# Side-chain replacements in a nanobody against a phage regulatory protein

The nanobody covered a mostly helical surface on a phage regulatory protein from *Methylovorus glucosotrophus*. Aliphatic side chains lay there alongside charged ones, with polar loop residues nearby.

Target sequence: MFRMDKHQKNVVDQVISLIEGGRPALAAALDISEQAIHKWVKSGRIPTERVRDVEELINFQITRYEMRPDIYGTQPENKAA

Starting nanobody (VHH): QVQLQESGGGLVQPGGSLRLSCAASGLTFSPLYMSWYRQAPGKERELVATTNFIIGTTQYADSVKGRFTISRDNAKNTVSLQMNSLKPEDTAVYYCNLYRIYGGERYNYWGQGTQVTVSS

Co-folded model of the target and the binder:
């Protein structure tokens, strides 16, 4: 039986869940508005120009390949890029 | 202009304790990591302890685990290092480092260092 609950806590929500202080703290760390974070949450996407910064902020617990596979593809087995 | 001010170094007997502090000023941004490094005479500088200001994790060099504790105060952009059970081999200049990301660029800022001497 296929489940109809939300399977994907989108990647933006996953990132936010790692951050002490939530959305306000993420916004402050990137020097952007909370409104910008809200837009990311609604779209489920981290803007291309922010992906590398975000992955480093969270010590690569979620990587660019997880955030934007449409841009970075699948993670190489022997290469981090 | 970002400046890091270290304090708390000094002379202490083996088995004693010291608490180092580093305050960052001139910031309009949040640090990503604040860290302590040390360099003894004739040795390479080494990472002692680091803390991530965003997700709250900490990491320590094996040589100090269980004896040193790093702590942070996000509101003051301050990091401290409580050093217990000090040994002569802990003698070094201790440096504060601040690492941040802004606009896709990576920045490292260093303090001037504070001397810790552990001697009888």
């Amino acid at each position: 039986m296929f489940r109809m609950d939300k399977h994907q806590k989108n990647v933006v929500d996953q990132v936010i869940s790692l951050i002490e202080g939530g959305r306000p703290a993420l916004a402050a760390a990137l020097d952007i508005s909370e409104q910008a974070i809200h837009k990311w949450v609604k779209s489920g996407r981290i803007p291309t120009e922010r992906v590398r910064d975000v992955e480093e902020l969270i010590n690569f617990q979620i990587t660019r390949y997880e955030m934007r596979p449409d841009i970075y593809g699948t993670q190489p087995e022997n290469k981090a890029a | 202009q970002v400046q890091l001010q270290e304090s708390g170094g000094g002379l202490v007997q083996p088995g004693g304790s010291l608490r180092l502090s580093c305050a960052a000023s001139g910031l309009t941004f949040s640090p990503l990591y604040m860290s302590w490094y040390r360099q003894a005479p004739g040795k390479e500088r080494e990472l002692v302890a680091t803390t991530n200001f965003i997700i709250g994790t900490t990491q320590y060099a094996d040589s100090v685990k269980g004896r040193f504790t790093i702590s942070r105060d996000n509101a003051k952009n301050t990091v401290s290092l409580q050093m217990n059970s000090l040994k002569p081999e802990d003698t070094a200049v201790y440096y504060c480092n601040l690492y941040r990301i802004y606009g896709g660029e990576r920045y490292n800022y260093w303090g001037q260092g504070t001397q810790v001497t552990v001697s009888s």

All structures and outcomes described here are predictions from a structural model, plausible but untested by experiment. Residues are numbered sequentially along each chain, without an antibody numbering scheme. Each design carried one replacement in the binder and was compared with the parent sequence, the best one up to that point.

## Ile101 to Arg

Replacing Ile101 in CDR3 with Arg ranked lower. The isoleucine had rested against target Asp53 and Glu56, whereas the variant could not be placed reliably. Although arginine complements acidic residues, compact packing may have mattered more here than added charge.

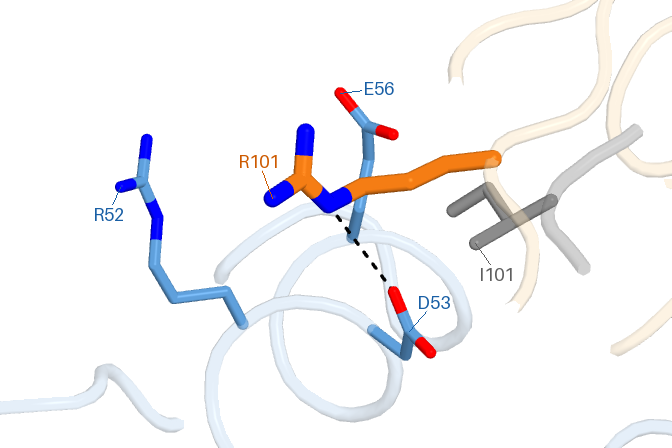
Ile101 to Arg beside target Arg52, Asp53 and Glu56, with the old side chain gray, the new one orange and target residues blue. Each close-up shows one of several predicted models, with close polar atoms joined by dashes; the discussion ignores those that don't recur across predictions.

## Asn52 to Arg

With Arg in place of CDR2 Asn52, the design ranked far lower. Asparagine had hydrogen-bonded to the backbone of target Leu57, and without it the binding mode was uncertain. Arginine can also donate hydrogen bonds but was probably too long for this one.

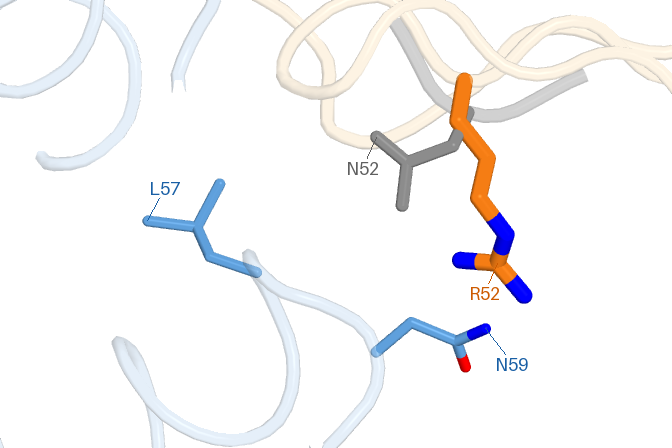
Asn52 to Arg, shown with target Leu57 and Asn59.

## Asn52 to Leu

Leu at the same position also ranked far lower, again with no dependable pose. Leucine is close to asparagine in size, but its side chain cannot hydrogen-bond to the backbone of target Leu57. Both results suggested a need for a short, polar residue.

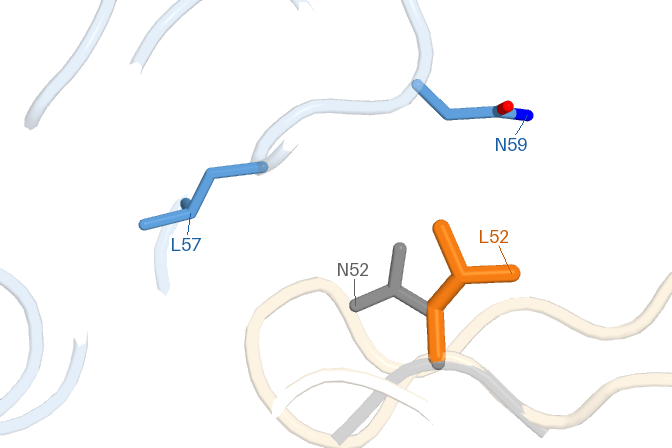
Asn52 to Leu near target Leu57 and Asn59.

## Arg106 to His

Exchanging CDR3 Arg106 for His was expected to hurt. Arginine had formed salt bridges with target Asp53 and Glu56, while the variant's placement was unresolved. Histidine, shorter and mostly neutral, was presumably a poor partner for these carboxylates.

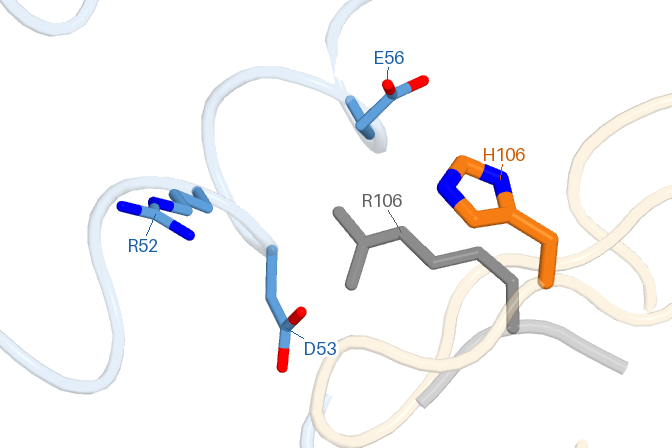
Arg106 to His, with target Arg52, Asp53 and Glu56.

## Tyr102 to Ser

Changing Tyr102 in CDR3 to Ser left the ranking about the same, and the parent sequence was kept. Tyrosine had packed against and hydrogen-bonded to target Asp31, which serine only grazed. Binder Ser30 gained contact with target Ala28, so the tyrosine's contribution was perhaps either small or offset.

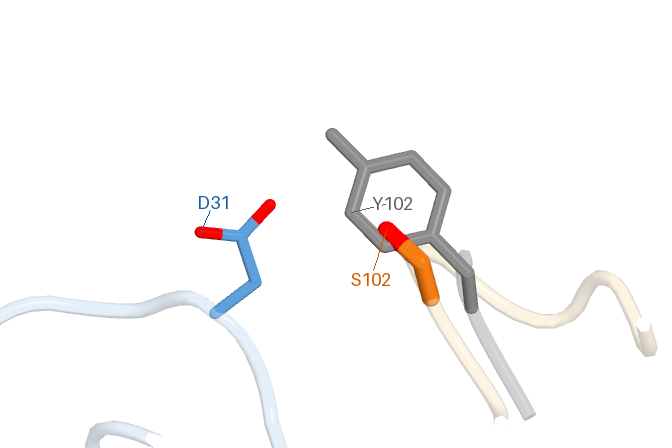
Tyr102 to Ser next to target Asp31.

## Ile54 to Asp

The replacement of CDR2 Ile54 with Asp ranked far lower. Isoleucine had packed against target Ile19 and Leu57, with a hydrogen bond from backbone to backbone at target Glu20. No convincing complex emerged with aspartate, probably because burying a charge among aliphatic groups is costly.

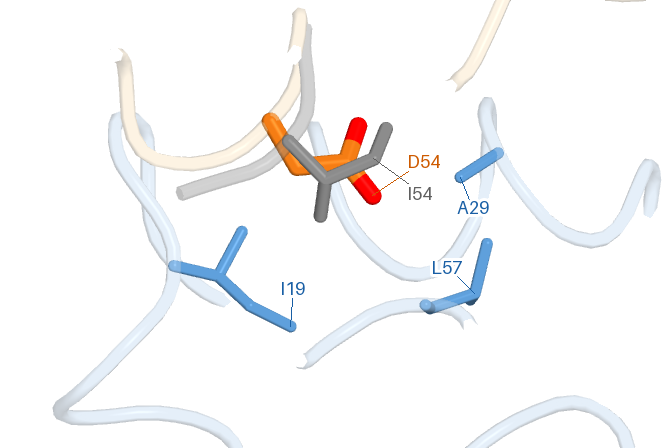
Ile54 to Asp, overlaid on the earlier design's pose, with target Ile19, Ala29 and Leu57.

## Ser30 to Arg

Arg in place of CDR1 Ser30 made no appreciable difference and was not retained. Serine had brushed target Ala28 and Ala29, and arginine touched target Glu20 and Ala25 just as lightly. It formed no salt bridge, consistent with a peripheral position.

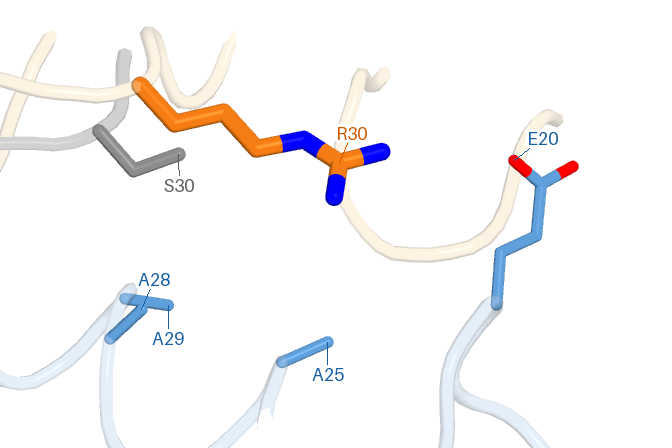
Ser30 to Arg, with target Glu20, Ala25, Ala28 and Ala29.

## Gly56 to Tyr

Replacing Gly56 in CDR2 with Tyr ranked lower. The ring packed against target Glu20, which glycine had scarcely reached, but the salt bridge between that glutamate and binder framework Arg72 disappeared. The new packing seemed a poor trade for the ion pair.

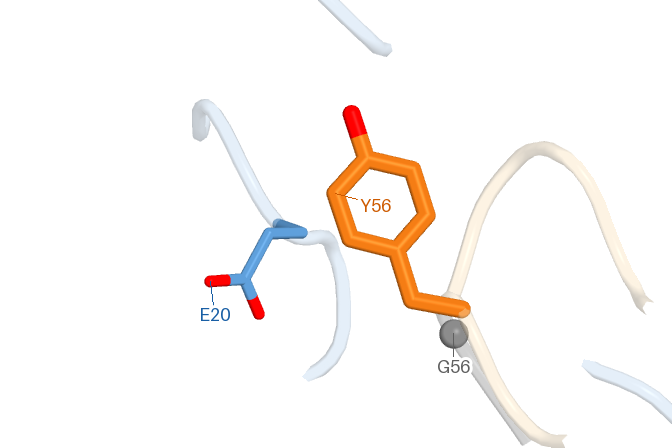
Gly56 to Tyr beside target Glu20.

## Gln59 to Tyr

The ranking was essentially unchanged when CDR2 Gln59 became Tyr, so the parent sequence stood. Glutamine had only skimmed target Asn59, and tyrosine made no persistent contact. Neither appeared to contribute much.

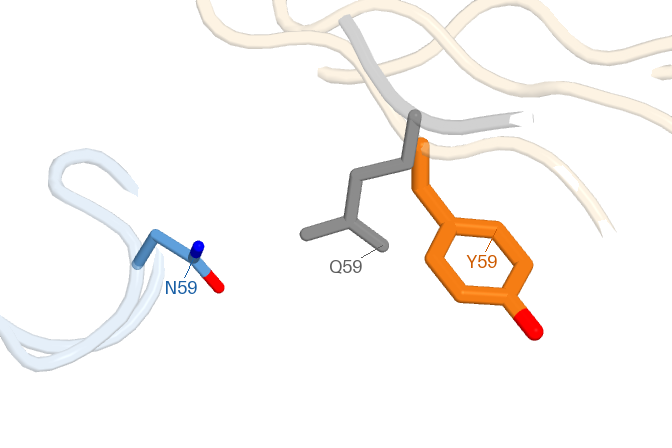
Binder Gln59 to Tyr near target Asn59.

## Tyr99 to Trp

Trp in place of CDR3 Tyr99 was expected to hurt. Tyrosine had both packed against and hydrogen-bonded to target Glu56, whereas the variant had no well-defined pose. The bulkier indole lacks the hydroxyl and may have been unable to reproduce this geometry.

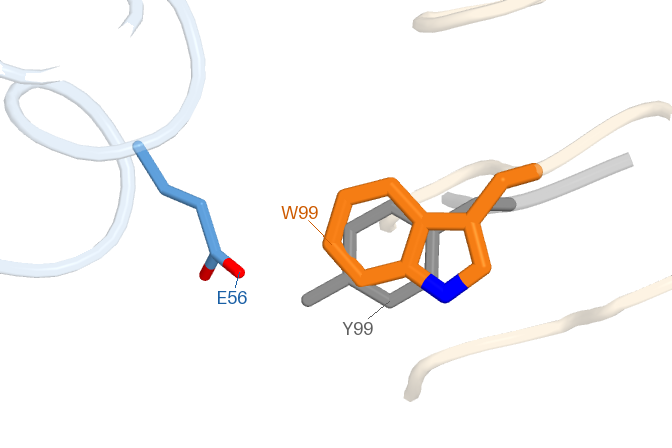
Tyr99 to Trp, shown with target Glu56.

## Ile54 to Leu

Changing CDR2 Ile54 to Leu ranked higher, and this design became the parent sequence. Leucine kept the packing against target Ile19 and Leu57 and the backbone bond to target Glu20, while also reaching target Ala25 and Ala29. Branching farther from the backbone apparently let it cover more of this hydrophobic patch.

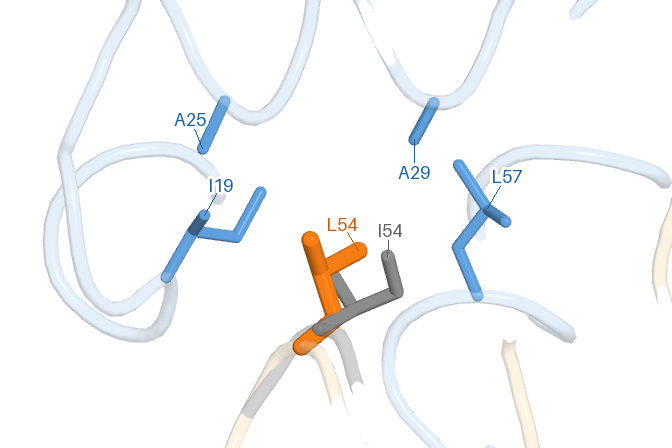
Ile54 to Leu among target Ile19, Ala25, Ala29 and Leu57.

## Leu32 to Ile

On the Leu54 background, replacing CDR1 Leu32 with Ile was expected to help and was carried forward. Both isomers packed against target Leu57, but binder Ile101 now did so too. The benefit may have been indirect, through a closer fit of CDR1 and CDR3 around that leucine.

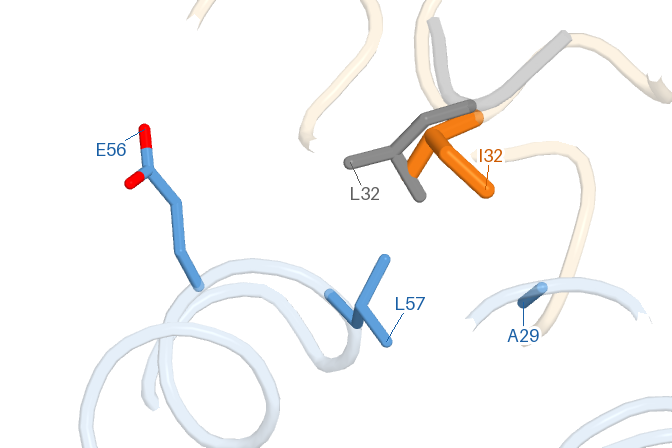
Leu32 to Ile, with target Ala29, Glu56 and Leu57.

## Tyr99 to His

His at CDR3 position 99 ranked lower than Tyr. It made only slight contact with target Glu56, losing the tyrosine's hydrogen bond and packing. Binder Tyr33 gained packing on that glutamate, but binder Ile101 lost its packing on target Asp53 and Leu57. Together with the Trp result, this suggested that tyrosine's particular reach and hydroxyl suited the site.

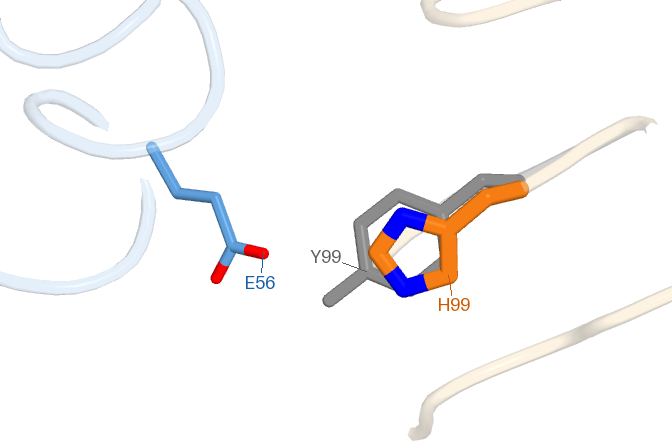
Tyr99 to His next to target Glu56.

## Gly103 to Asn

Replacing Gly103 in CDR3 with Asn ranked higher, giving a parent sequence with Ile32, Leu54 and Asn103. Glycine had made no lasting contact, whereas the asparagine's backbone hydrogen-bonded to target Asp53. Because the bond came from the main chain, the replacement may have acted by favoring a suitable loop conformation.

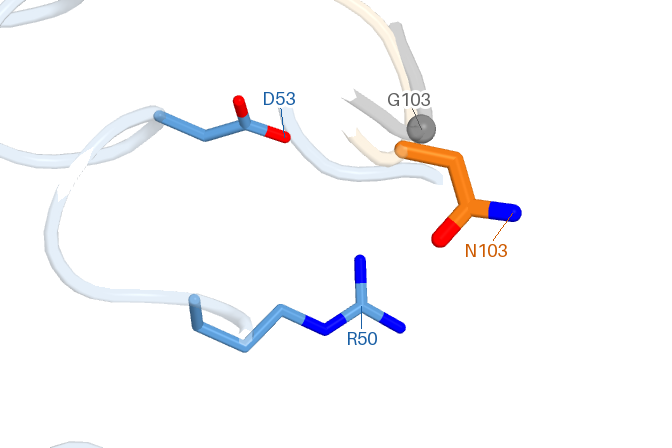
Gly103 to Asn near target Arg50 and Asp53.

## Leu54 to Ile

Returning CDR2 Leu54 to Ile ranked lower. Both packed against target Ile19 and Ala29 and made the backbone bond to target Glu20, but isoleucine contacted target Leu57 in place of Ala25. The bond from binder Asn103 to target Asp53 was also lost. Leucine was thus preferred in both backgrounds, possibly for its reach toward target Ala25.

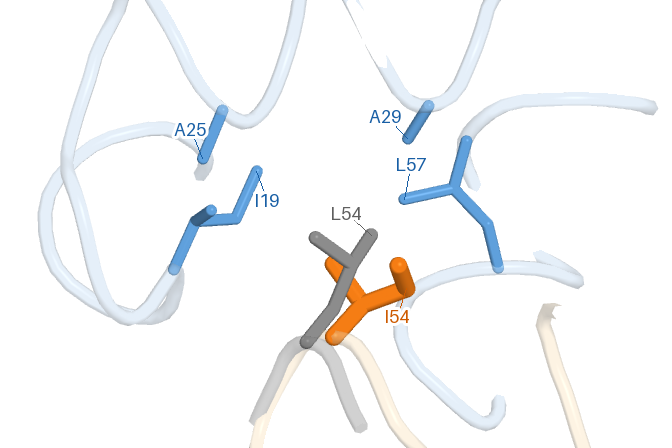
Leu54 to Ile, with target Ile19, Ala25, Ala29 and Leu57.

## Tyr102 to Pro

Pro in place of CDR3 Tyr102 was expected to hurt. Packing against target Asp31 persisted, and binder Asn103 gained hydrogen bonds to target Arg50 and the backbone of target Leu30. However, the Asn103 backbone no longer bonded to target Asp53, and binder Leu54 lost contact with target Ala25. Since serine had been tolerated earlier, proline's backbone constraint was a likelier cause than loss of the aromatic ring.

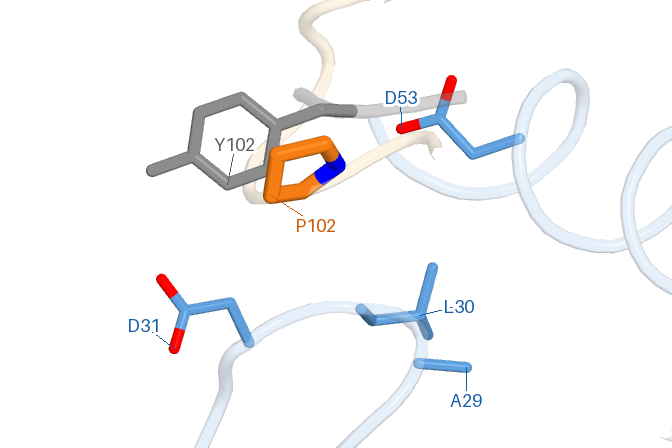
Tyr102 to Pro, with target Ala29, Leu30, Asp31 and Asp53.

## Leu54 to Gln

With CDR2 Leu54 changed to Gln, the design ranked far lower. Glutamine kept the backbone bond to target Glu20 and packed against target Ala29 and Leu57, but lost target Ile19 and Ala25. Binder Ser30 gained contact with target Ala28, while binder Tyr33 lost its packing and backbone bond at target Asn59, and binder Ile101 left target Leu57. As with aspartate, a polar group seemed ill suited to this patch.

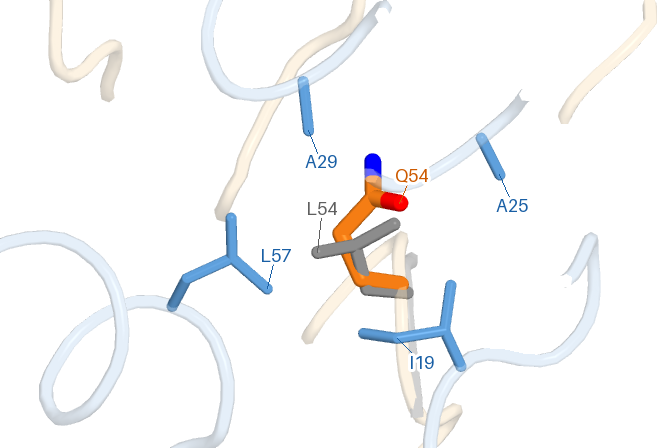
Leu54 to Gln among target Ile19, Ala25, Ala29 and Leu57.

## Final design and preferences of the target

The best design combined Leu32 to Ile, Ile54 to Leu and Gly103 to Asn. It ranked far higher than the starting nanobody, and its interface was predicted with confidence.

Final sequence: QVQLQESGGGLVQPGGSLRLSCAASGLTFSPIYMSWYRQAPGKERELVATTNFLIGTTQYADSVKGRFTISRDNAKNTVSLQMNSLKPEDTAVYYCNLYRIYNGERYNYWGQGTQVTVSS

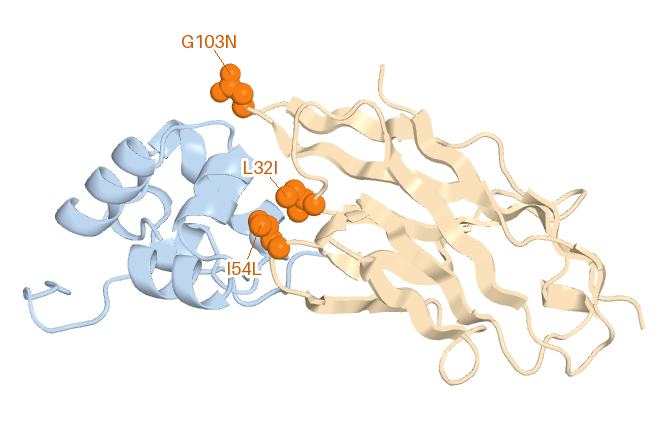
The final complex, with the target pale blue, the binder pale orange and side chains differing from the start as orange spheres.

The predictions favored aliphatic side chains over the target's hydrophobic patch. Binder Leu54 covered target Ile19, Ala25 and Ala29, and binder Ile32 and Ile101 met at target Leu57. Binder Ile55, never varied, packed against target Leu18, Ile19 and Ile58.

Around this patch, they favored well-placed polar groups. Binder Asn52 supplied a short amide for the backbone of target Leu57, and binder Tyr33 and Thr57, also unvaried, bonded to target Asn59. Target Asp53 and Glu56 paired with binder Arg106, with binder Tyr99 bonding to the glutamate and the backbone of binder Asn103 and Gly104 to the aspartate. Binder Arg72 paired with target Glu20.

Binder positions 30, 59 and 102 each tolerated a replacement without gain. The predictions argued against polar or charged residues at binder position 54, arginine at 101, a bulky ring at 56, proline at 102, and giving up binder Asn52, Tyr99 or Arg106.